Edits to an antibody Fv against a Saccharibacillus CsbD family protein

The starting design is an antibody Fv that lies across the helices of its target, a CsbD family protein from Saccharibacillus. All structures and binding effects here are inferred by computation, and none has been observed experimentally.

Target sequence: METKVIKGRWNQTQHEAKKQWSKLTEADLAYIDGEKDRLIEKVRERYGHDAEAAELEYKSWASALTTGGNR

Starting design: VH: QVQLVQSGAEVKKPGASVKVSCKGSGYIFDISFMHWVRQAPGQRLEWIGEIDPQYGETKYNQKFKGRVTLTVDISASTAYMELSSLRSEDTAVYYCARVRGRAWLSSDVIWGQGTLVTVSS VL: DVVMTQSPLSLPVTPGEPASISCRSSQSLLNSLGLNYLNWYLQKPGQSPQLLIYGAPVRASGVPDRFSGSGSGTDFTLKISRVEAEDVGVYYCMQVLQLPPTFGQGTKVEIK

Predicted starting complex, target first:
Amino acid sequence: METKVIKGRWNQTQHEAKKQWSKLTEADLAYIDGEKDRLIEKVRERYGHDAEAAELEYKSWASALTTGGNR
Amino acid sequence: QVQLVQSGAEVKKPGASVKVSCKGSGYIFDISFMHWVRQAPGQRLEWIGEIDPQYGETKYNQKFKGRVTLTVDISASTAYMELSSLRSEDTAVYYCARVRGRAWLSSDVIWGQGTLVTVSS
Amino acid sequence: DVVMTQSPLSLPVTPGEPASISCRSSQSLLNSLGLNYLNWYLQKPGQSPQLLIYGAPVRASGVPDRFSGSGSGTDFTLKISRVEAEDVGVYYCMQVLQLPPTFGQGTKVEIK
């Protein structure tokens, strides 16, 4: 799923983000507001990831959304 | 702390069934995928299947299709793997593994301690 | 199924020396976004597998920086810059791009 689509559908996709990163709080999800850079920022903060790990996880997650939900 | 605790070792005869349990704690059970993997003595690890506890959706390695059933009991935070029509080559250590999200591309993978299933005459 | 082939299968090492393990897949593990769907595990004697590396080069949380992963497409390498006694065990590569996920044969690392 492209970054622009995730941004436009954040109300729907934020629940999938919470499934992927359960340490994200409701305040984190509101702050993220579908922005890739904010999502990466909070994932790095909550999980102690460096930028490479967080970017890889974002891309993997976004890729799974475009291939049809559970896959 | 996140923990997966599996049921104890089993000894079975050919043709029987076995049901291995995997109890999760320290995380939200229904938002994490549960996978099952086995390792026969001296062999490589082998993926059996996965279940999404939130929706009950399963996918199986075609090698085991028709003989394996994955289920969950969300209220007990427990996943189950049942393997039927057992053969001697099903002797293995069976693992459950919790994988965060939809892919194994994550640092957040937790394994159970393993359950030895022995199939012998 | 995607076949994963490791080399060597047995790797005796002297403590303090480097080690290198090769993993080759029968199909490319690279997706359209440039991600490599290749993980590395260590299984110590009598233990469950433990994740070392995911997505080809990314170290899992708590994994020492003496472990590094590299490679792309069909050819991948795990390196240990200085082998320590606690590094003994069997190392597996795992592809996670296609169902079923599949593992290599394993590389047994032991102290000589």

Binder residues carry H: for the heavy chain or L: for the light, and are numbered sequentially along each chain. Unprefixed residues belong to the target.

The heavy chain covers the stretch from E16 to Q20. H:I31 rests on K19, H:Q54 hydrogen-bonds to it, H:R100 lies against Q20, and H:R102 forms a salt bridge with E16. Further along the target, H:L105 meets S60, L:L35 covers L56, K59 and S60, L:Y54 engages L56 and E57, and L:V58 sits on E52 and A53. The terminal R71 leans on H:K59 and L:L99. Each step edits the incumbent, the best design so far.

1. The edit is L:L33N in CDR-L1, where the leucine only grazes K59 and S63. The binder with L:L33N is predicted to outbind the starting design and becomes the incumbent. The asparagine hydrogen-bonds to S63, while L:Y37 and the backbone of L:L97 pick up R71. A small amide probably suits this spot because it offers the serine a polar partner, which leucine cannot.

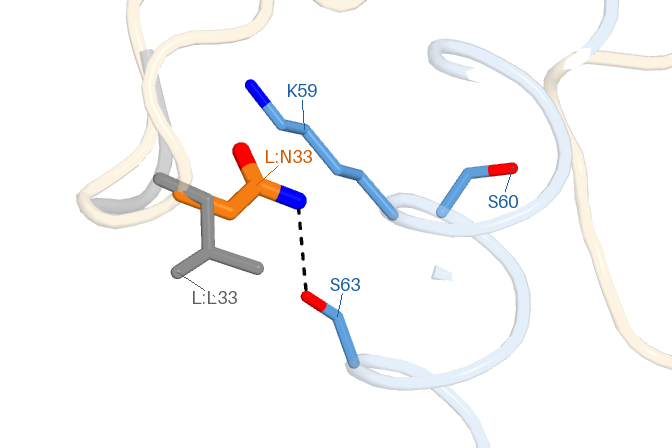
L:L33N beside K59, S60 and S63, with the old side chain gray, the new one orange and target residues blue. These views use one predicted model apiece and draw its polar contacts as dashes; the text follows the consensus of the predictions, so the two can differ.

2. This step pairs H:K59M in CDR-H2 with H:R102Y in CDR-H3. The lysine brushes G68 and N70, and the arginine bridges to E16 while sitting near the like charge of K19. In silico, affinity declines relative to the incumbent. The methionine finds no lasting contact, and the tyrosine hydrogen-bonds to E16 and lies against A64 and G69. Trading a salt bridge for a neutral bond may cost more than relief from K19 returns, though either edit could be responsible.

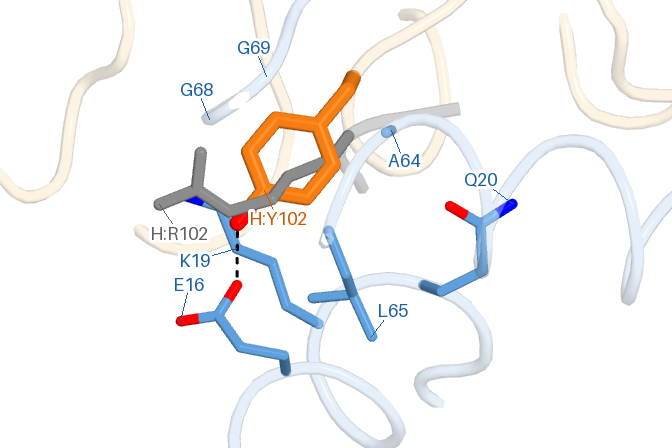
H:R102Y with E16, K19, Q20, A64 and G69 among the surrounding target residues.

3. H:I31D in CDR-H1 comes with H:R102K. The isoleucine rests on K19, and the arginine pairs with E16. The variant's predicted binding parallels that of the incumbent, so neither edit is kept. The aspartate still lies on K19 without forming a salt bridge, and the lysine only skims E16, Q20 and A64. The bond from H:R100 to the Q20 backbone goes, as do the R71 contacts gained in step 1. Positive charge alone apparently does not reproduce the arginine's pairing, but these losses do not explain an even result.

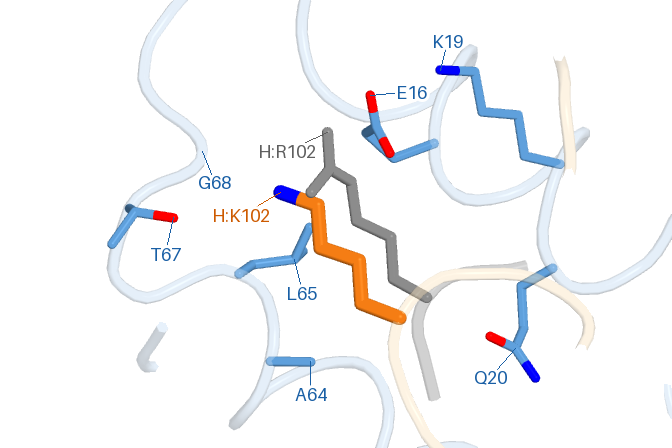
H:R102K near target residues including E16, K19, Q20 and A64.

4. H:S106Y replaces a CDR-H3 serine that lightly touches Q20 and E57. Binding after this edit is predicted to be reduced, and the serine stays. The tyrosine lies against both residues and hydrogen-bonds to Q20 and the W61 backbone, while L:N33 settles onto S63. These added contacts do not account for the decline. Possibly the ring is awkward to fit between the target's helices.

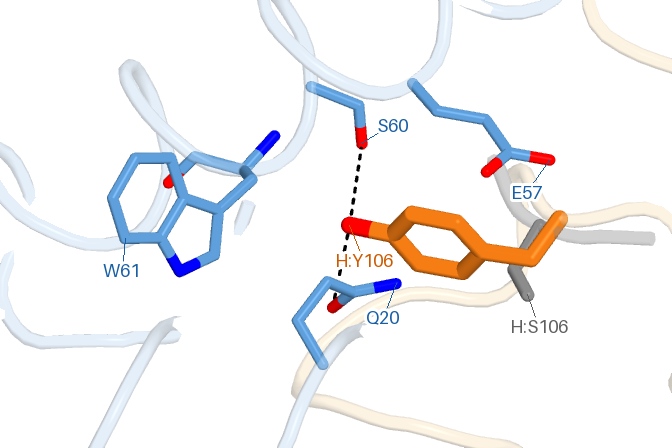
H:S106Y among Q20, E57, S60 and W61.

5. H:A103G removes a CDR-H3 methyl group from a residue in glancing contact with S60. The computed verdict on binding is neutral, and the incumbent stands. The glycine holds no steady contact, H:R102 is no longer close to the charge of K19, and L:Y37 and L:L97 release R71. The methyl seems to contribute little, or else small gains and losses cancel.

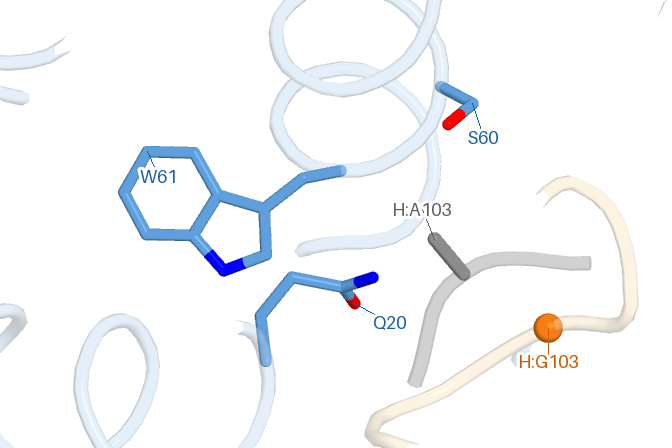
H:A103G beside Q20, S60 and W61.

6. H:I31D is now combined with H:H35D, both in CDR-H1. The isoleucine sits on K19, while the histidine has no persistent target contact. The binder with this pair is predicted to outbind the incumbent and takes its place. H:D31 stays on K19, and H:D35 remains off the target. H:R100 moves its hydrogen bond from the backbone of Q20 to that of K19, and L:L97 loses its bond to R71. Extra negative charge may complement K18 and K19, or H:D35 may influence how CDR-H3 sits. Neither edit can be credited alone.

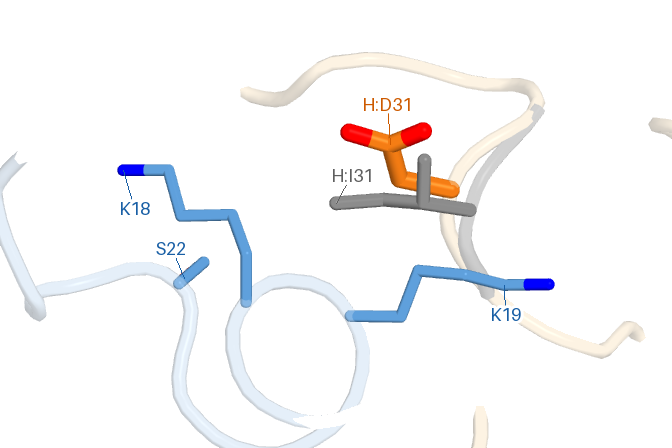
H:I31D beside K18, K19 and S22.

7. The edits are H:R100E in CDR-H3 and L:N33Y. The arginine lies on Q20 and hydrogen-bonds to S22 and the K19 backbone. In this incumbent, the asparagine only brushes K59, S60 and S63. Computed affinity declines, and both edits are dropped. The glutamate hydrogen-bonds to S22 and Y47, and the tyrosine covers S63 and bonds to T66 and the M1 backbone. H:D31 gains a salt bridge with K18, but L:L35 comes off L56. Losing that hydrophobic contact, or reversing a charge within the loop, may outweigh the new polar bonds.

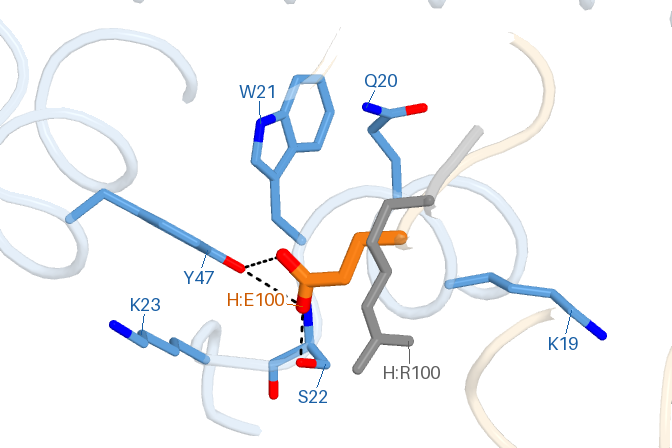
H:R100E with K19, Q20, W21, S22, K23 and Y47.

8. H:D31A is paired with L:Y37R in CDR-L1. The aspartate rests on K19, and the tyrosine just reaches S60 and S63. The variant's predicted binding falls far below that of the incumbent. The complex cannot be modelled reliably, so there are no new contacts to interpret. Both edits make the binder more positive, and the tyrosine may also support neighboring loops, but either explanation is conjecture.

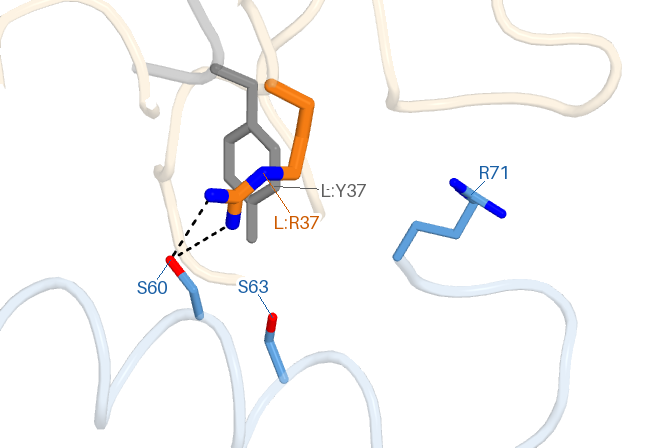
L:Y37R with S60, S63 and R71.

9. H:D108L in CDR-H3 accompanies the framework edit L:Y54M. The aspartate grazes S22 and Y47, while the tyrosine lies across L56 and E57 and hydrogen-bonds to the latter. Predicted binding after these edits is sharply reduced, and the incumbent stays. Again no trustworthy arrangement emerges. Methionine lacks both the ring and the hydroxyl, and leucine removes a charge beside polar target residues, so either edit could plausibly do the damage.

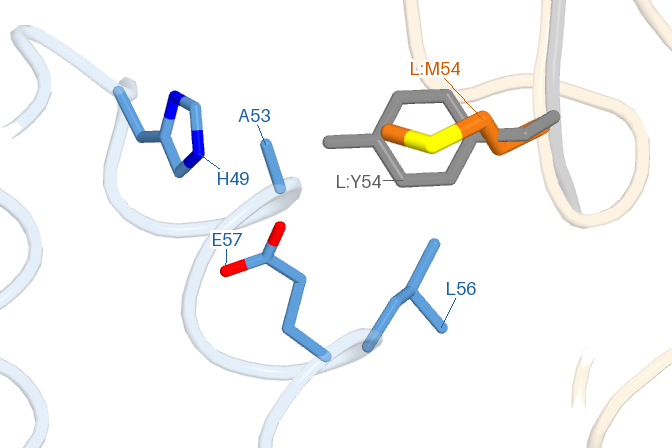
L:Y54M with the target's H49, A53, L56 and E57.

10. L:N33F is made alone, replacing the asparagine that skims K59, S60 and S63. The computed verdict on binding is strongly unfavorable, and the asparagine is retained. The ring lies on S63, L:N31 bonds to that serine, and H:A103 and L:L97 meet R71. However, both H:L105 and L:L35 lose L56. A bulky group here probably shifts the binder away from that leucine, in line with the L56 contact lost in the tyrosine variant of step 7.

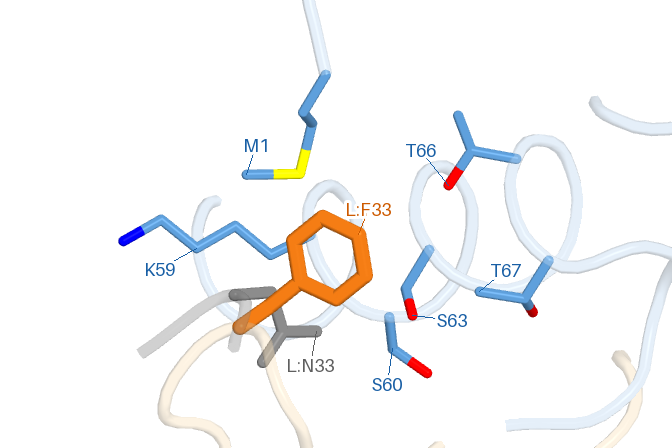
L:N33F with M1, K59, S60, S63, T66 and T67.

11. This step combines H:D35T and H:D108K. The first aspartate has no stable target contact, and the second lightly touches S22 and Y47. The binder with these edits is predicted to underperform the incumbent. Neither new side chain engages the target steadily, H:R100 loses its bond to the K19 backbone, and H:R102 leaves A64. The acids may help position the arginine-rich CDR-H3, although their roles cannot be separated here.

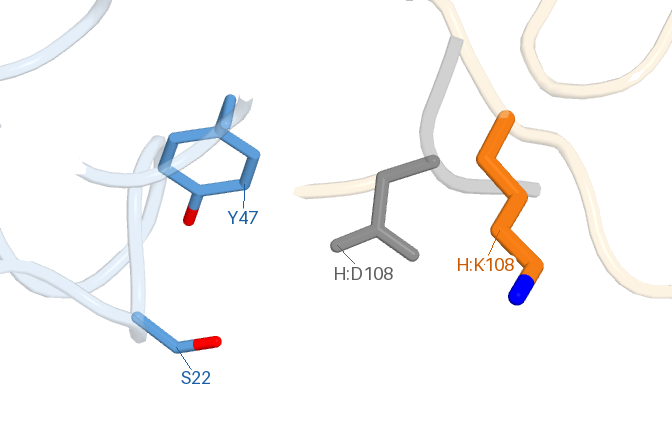
H:D108K beside S22 and Y47.

12. H:L105Y in CDR-H3 comes with L:S61I in CDR-L2. The leucine sits on L56 and S60, and the serine grazes the target's H49. In silico, affinity falls below the incumbent's. The tyrosine adds E57 to the leucine's contacts, the isoleucine rests on H49, and L:Y37 bonds to S60. Meanwhile L:L35 and L:Y54 lose L56, and L:V58 loses E52. One or both larger side chains seem to gain contact at the expense of the existing light-chain fit.

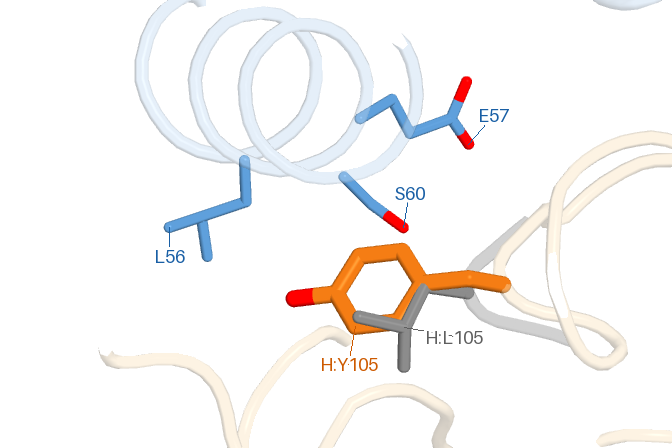
H:L105Y against L56, E57 and S60.

13. The edits are H:R102P and L:N33L. The arginine now lies on A64 and G69 and bonds through its backbone to R71, while the asparagine brushes K59, S60 and S63. Modelled binding underperforms the incumbent by a wide margin. The proline rests on S60 and A64, the leucine hardly reaches K59 and S63, and H:L105 loses L56. Proline restricts the backbone and has no amide hydrogen, so it may distort CDR-H3. The leucine also undoes step 1 and may share the cost.

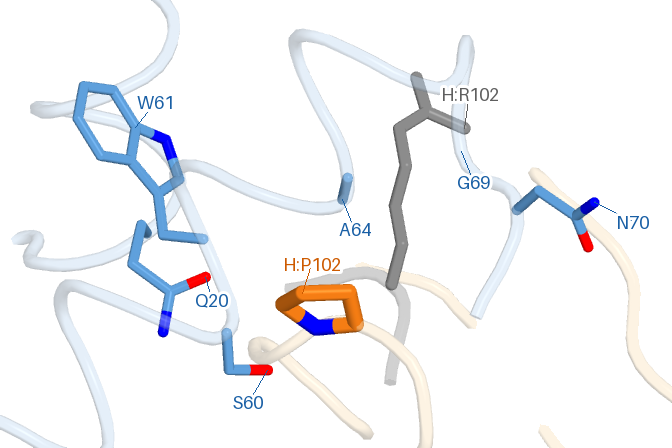
H:R102P with Q20, S60, W61, A64, G69 and N70.

14. H:D31I restores the starting isoleucine alongside H:Q54E in CDR-H2. The aspartate rests on K19, and the glutamine hydrogen-bonds to it. Binding after these edits is predicted to improve, and the variant becomes the incumbent. The glutamate forms a salt bridge with K19 and lies against the target's H15, hydrogen-bonding to it. H:I31 meets K18, H:F33 covers K19, and H:R98 bonds to S22, while H:R100 trades its bonds to K19 and S22 for the G69 backbone. The new charge pair is an attractive explanation, since H:D31 made no such bridge to K19, but the edits are not tested apart.

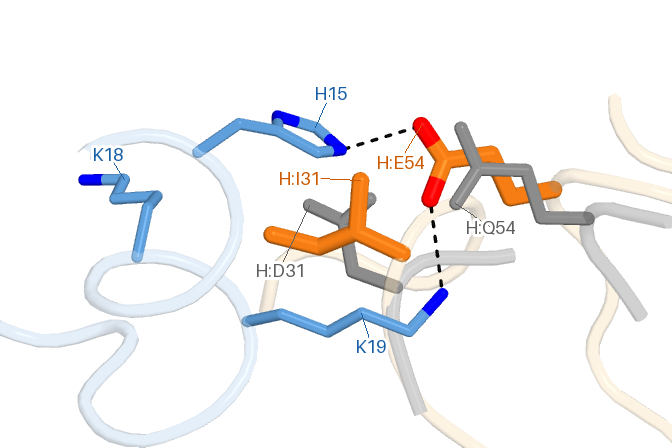
H:Q54E and H:D31I with the target's H15, K18 and K19.

15. H:S106D and H:D108T both alter CDR-H3. The serine skims Q20 and E57, and the aspartate now lies against Y47 and hydrogen-bonds to it. The predicted verdict on binding is strongly unfavorable, and neither edit is kept. H:D106 makes only the same faint contacts, and the threonine has no hold on Y47. H:R98 loses S22, and H:R100 shifts from G69 to Q20. Repulsion from E57 and loss of the Y47 bond are both plausible causes.

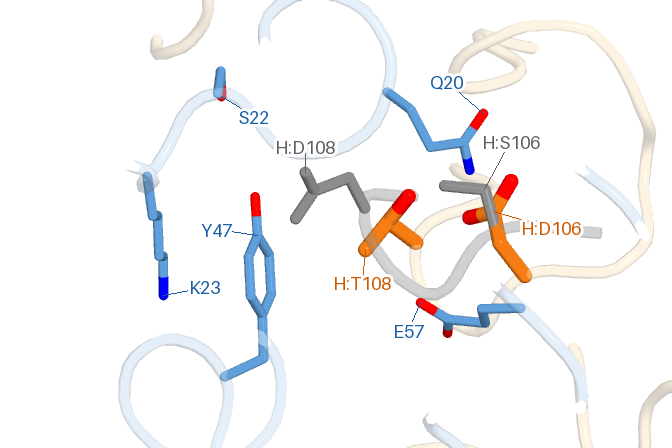
H:D108T and H:S106D with Q20, S22, K23, Y47 and E57.

The best design overall is the incumbent from step 14, which is predicted to bind far better than the start. It carries L:L33N, H:H35D and H:Q54E, with H:I31 back as it began, and its interface is modelled with confidence.

Final design: VH: QVQLVQSGAEVKKPGASVKVSCKGSGYIFDISFMDWVRQAPGQRLEWIGEIDPEYGETKYNQKFKGRVTLTVDISASTAYMELSSLRSEDTAVYYCARVRGRAWLSSDVIWGQGTLVTVSS VL: DVVMTQSPLSLPVTPGEPASISCRSSQSLLNSNGLNYLNWYLQKPGQSPQLLIYGAPVRASGVPDRFSGSGSGTDFTLKISRVEAEDVGVYYCMQVLQLPPTFGQGTKVEIK

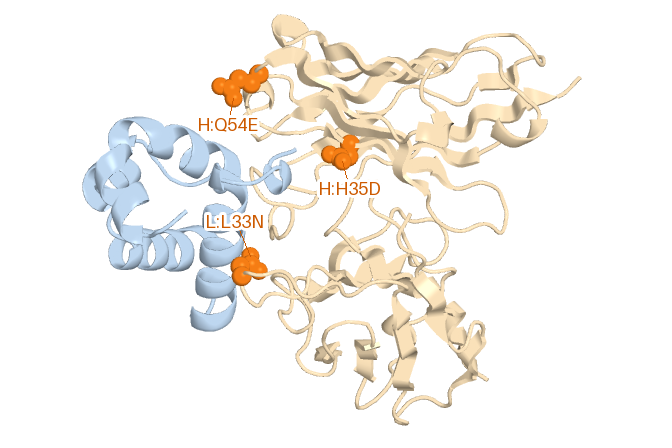
The whole final complex, with the target pale blue, the binder pale orange and side chains that differ from the start as orange spheres.

Against this target, the predictions favor acids around K19, supplied by H:D52 and H:E54, with H:F33 and H:I31 lying along K19 and K18. They also favor designs carrying H:D35, though any effect it has appears indirect and is never isolated. In CDR-H3, the preferred arrangement has arginine at H:102 pairing with E16, a small serine at H:106, and aspartate at H:108 bonding to Y47. The loop's backbone holds Q20, and H:S107 bonds to H49 and E57. Around L56, the predictions favor a hydrophobic cover of H:L105, L:L35, L:Y54 and L:V58, with L:Y37 bonding to S60 and a small polar asparagine at L:33 facing S63.

The clearest things to avoid are aromatic bulk at L:33 and at H:106, each tested alone. Paired edits also argue against proline or tyrosine at H:102, removing the acid at H:108, and replacing L:Y37 or L:Y54. Extra contacts are no guarantee of better predicted binding, particularly when they come with a looser hold on L56.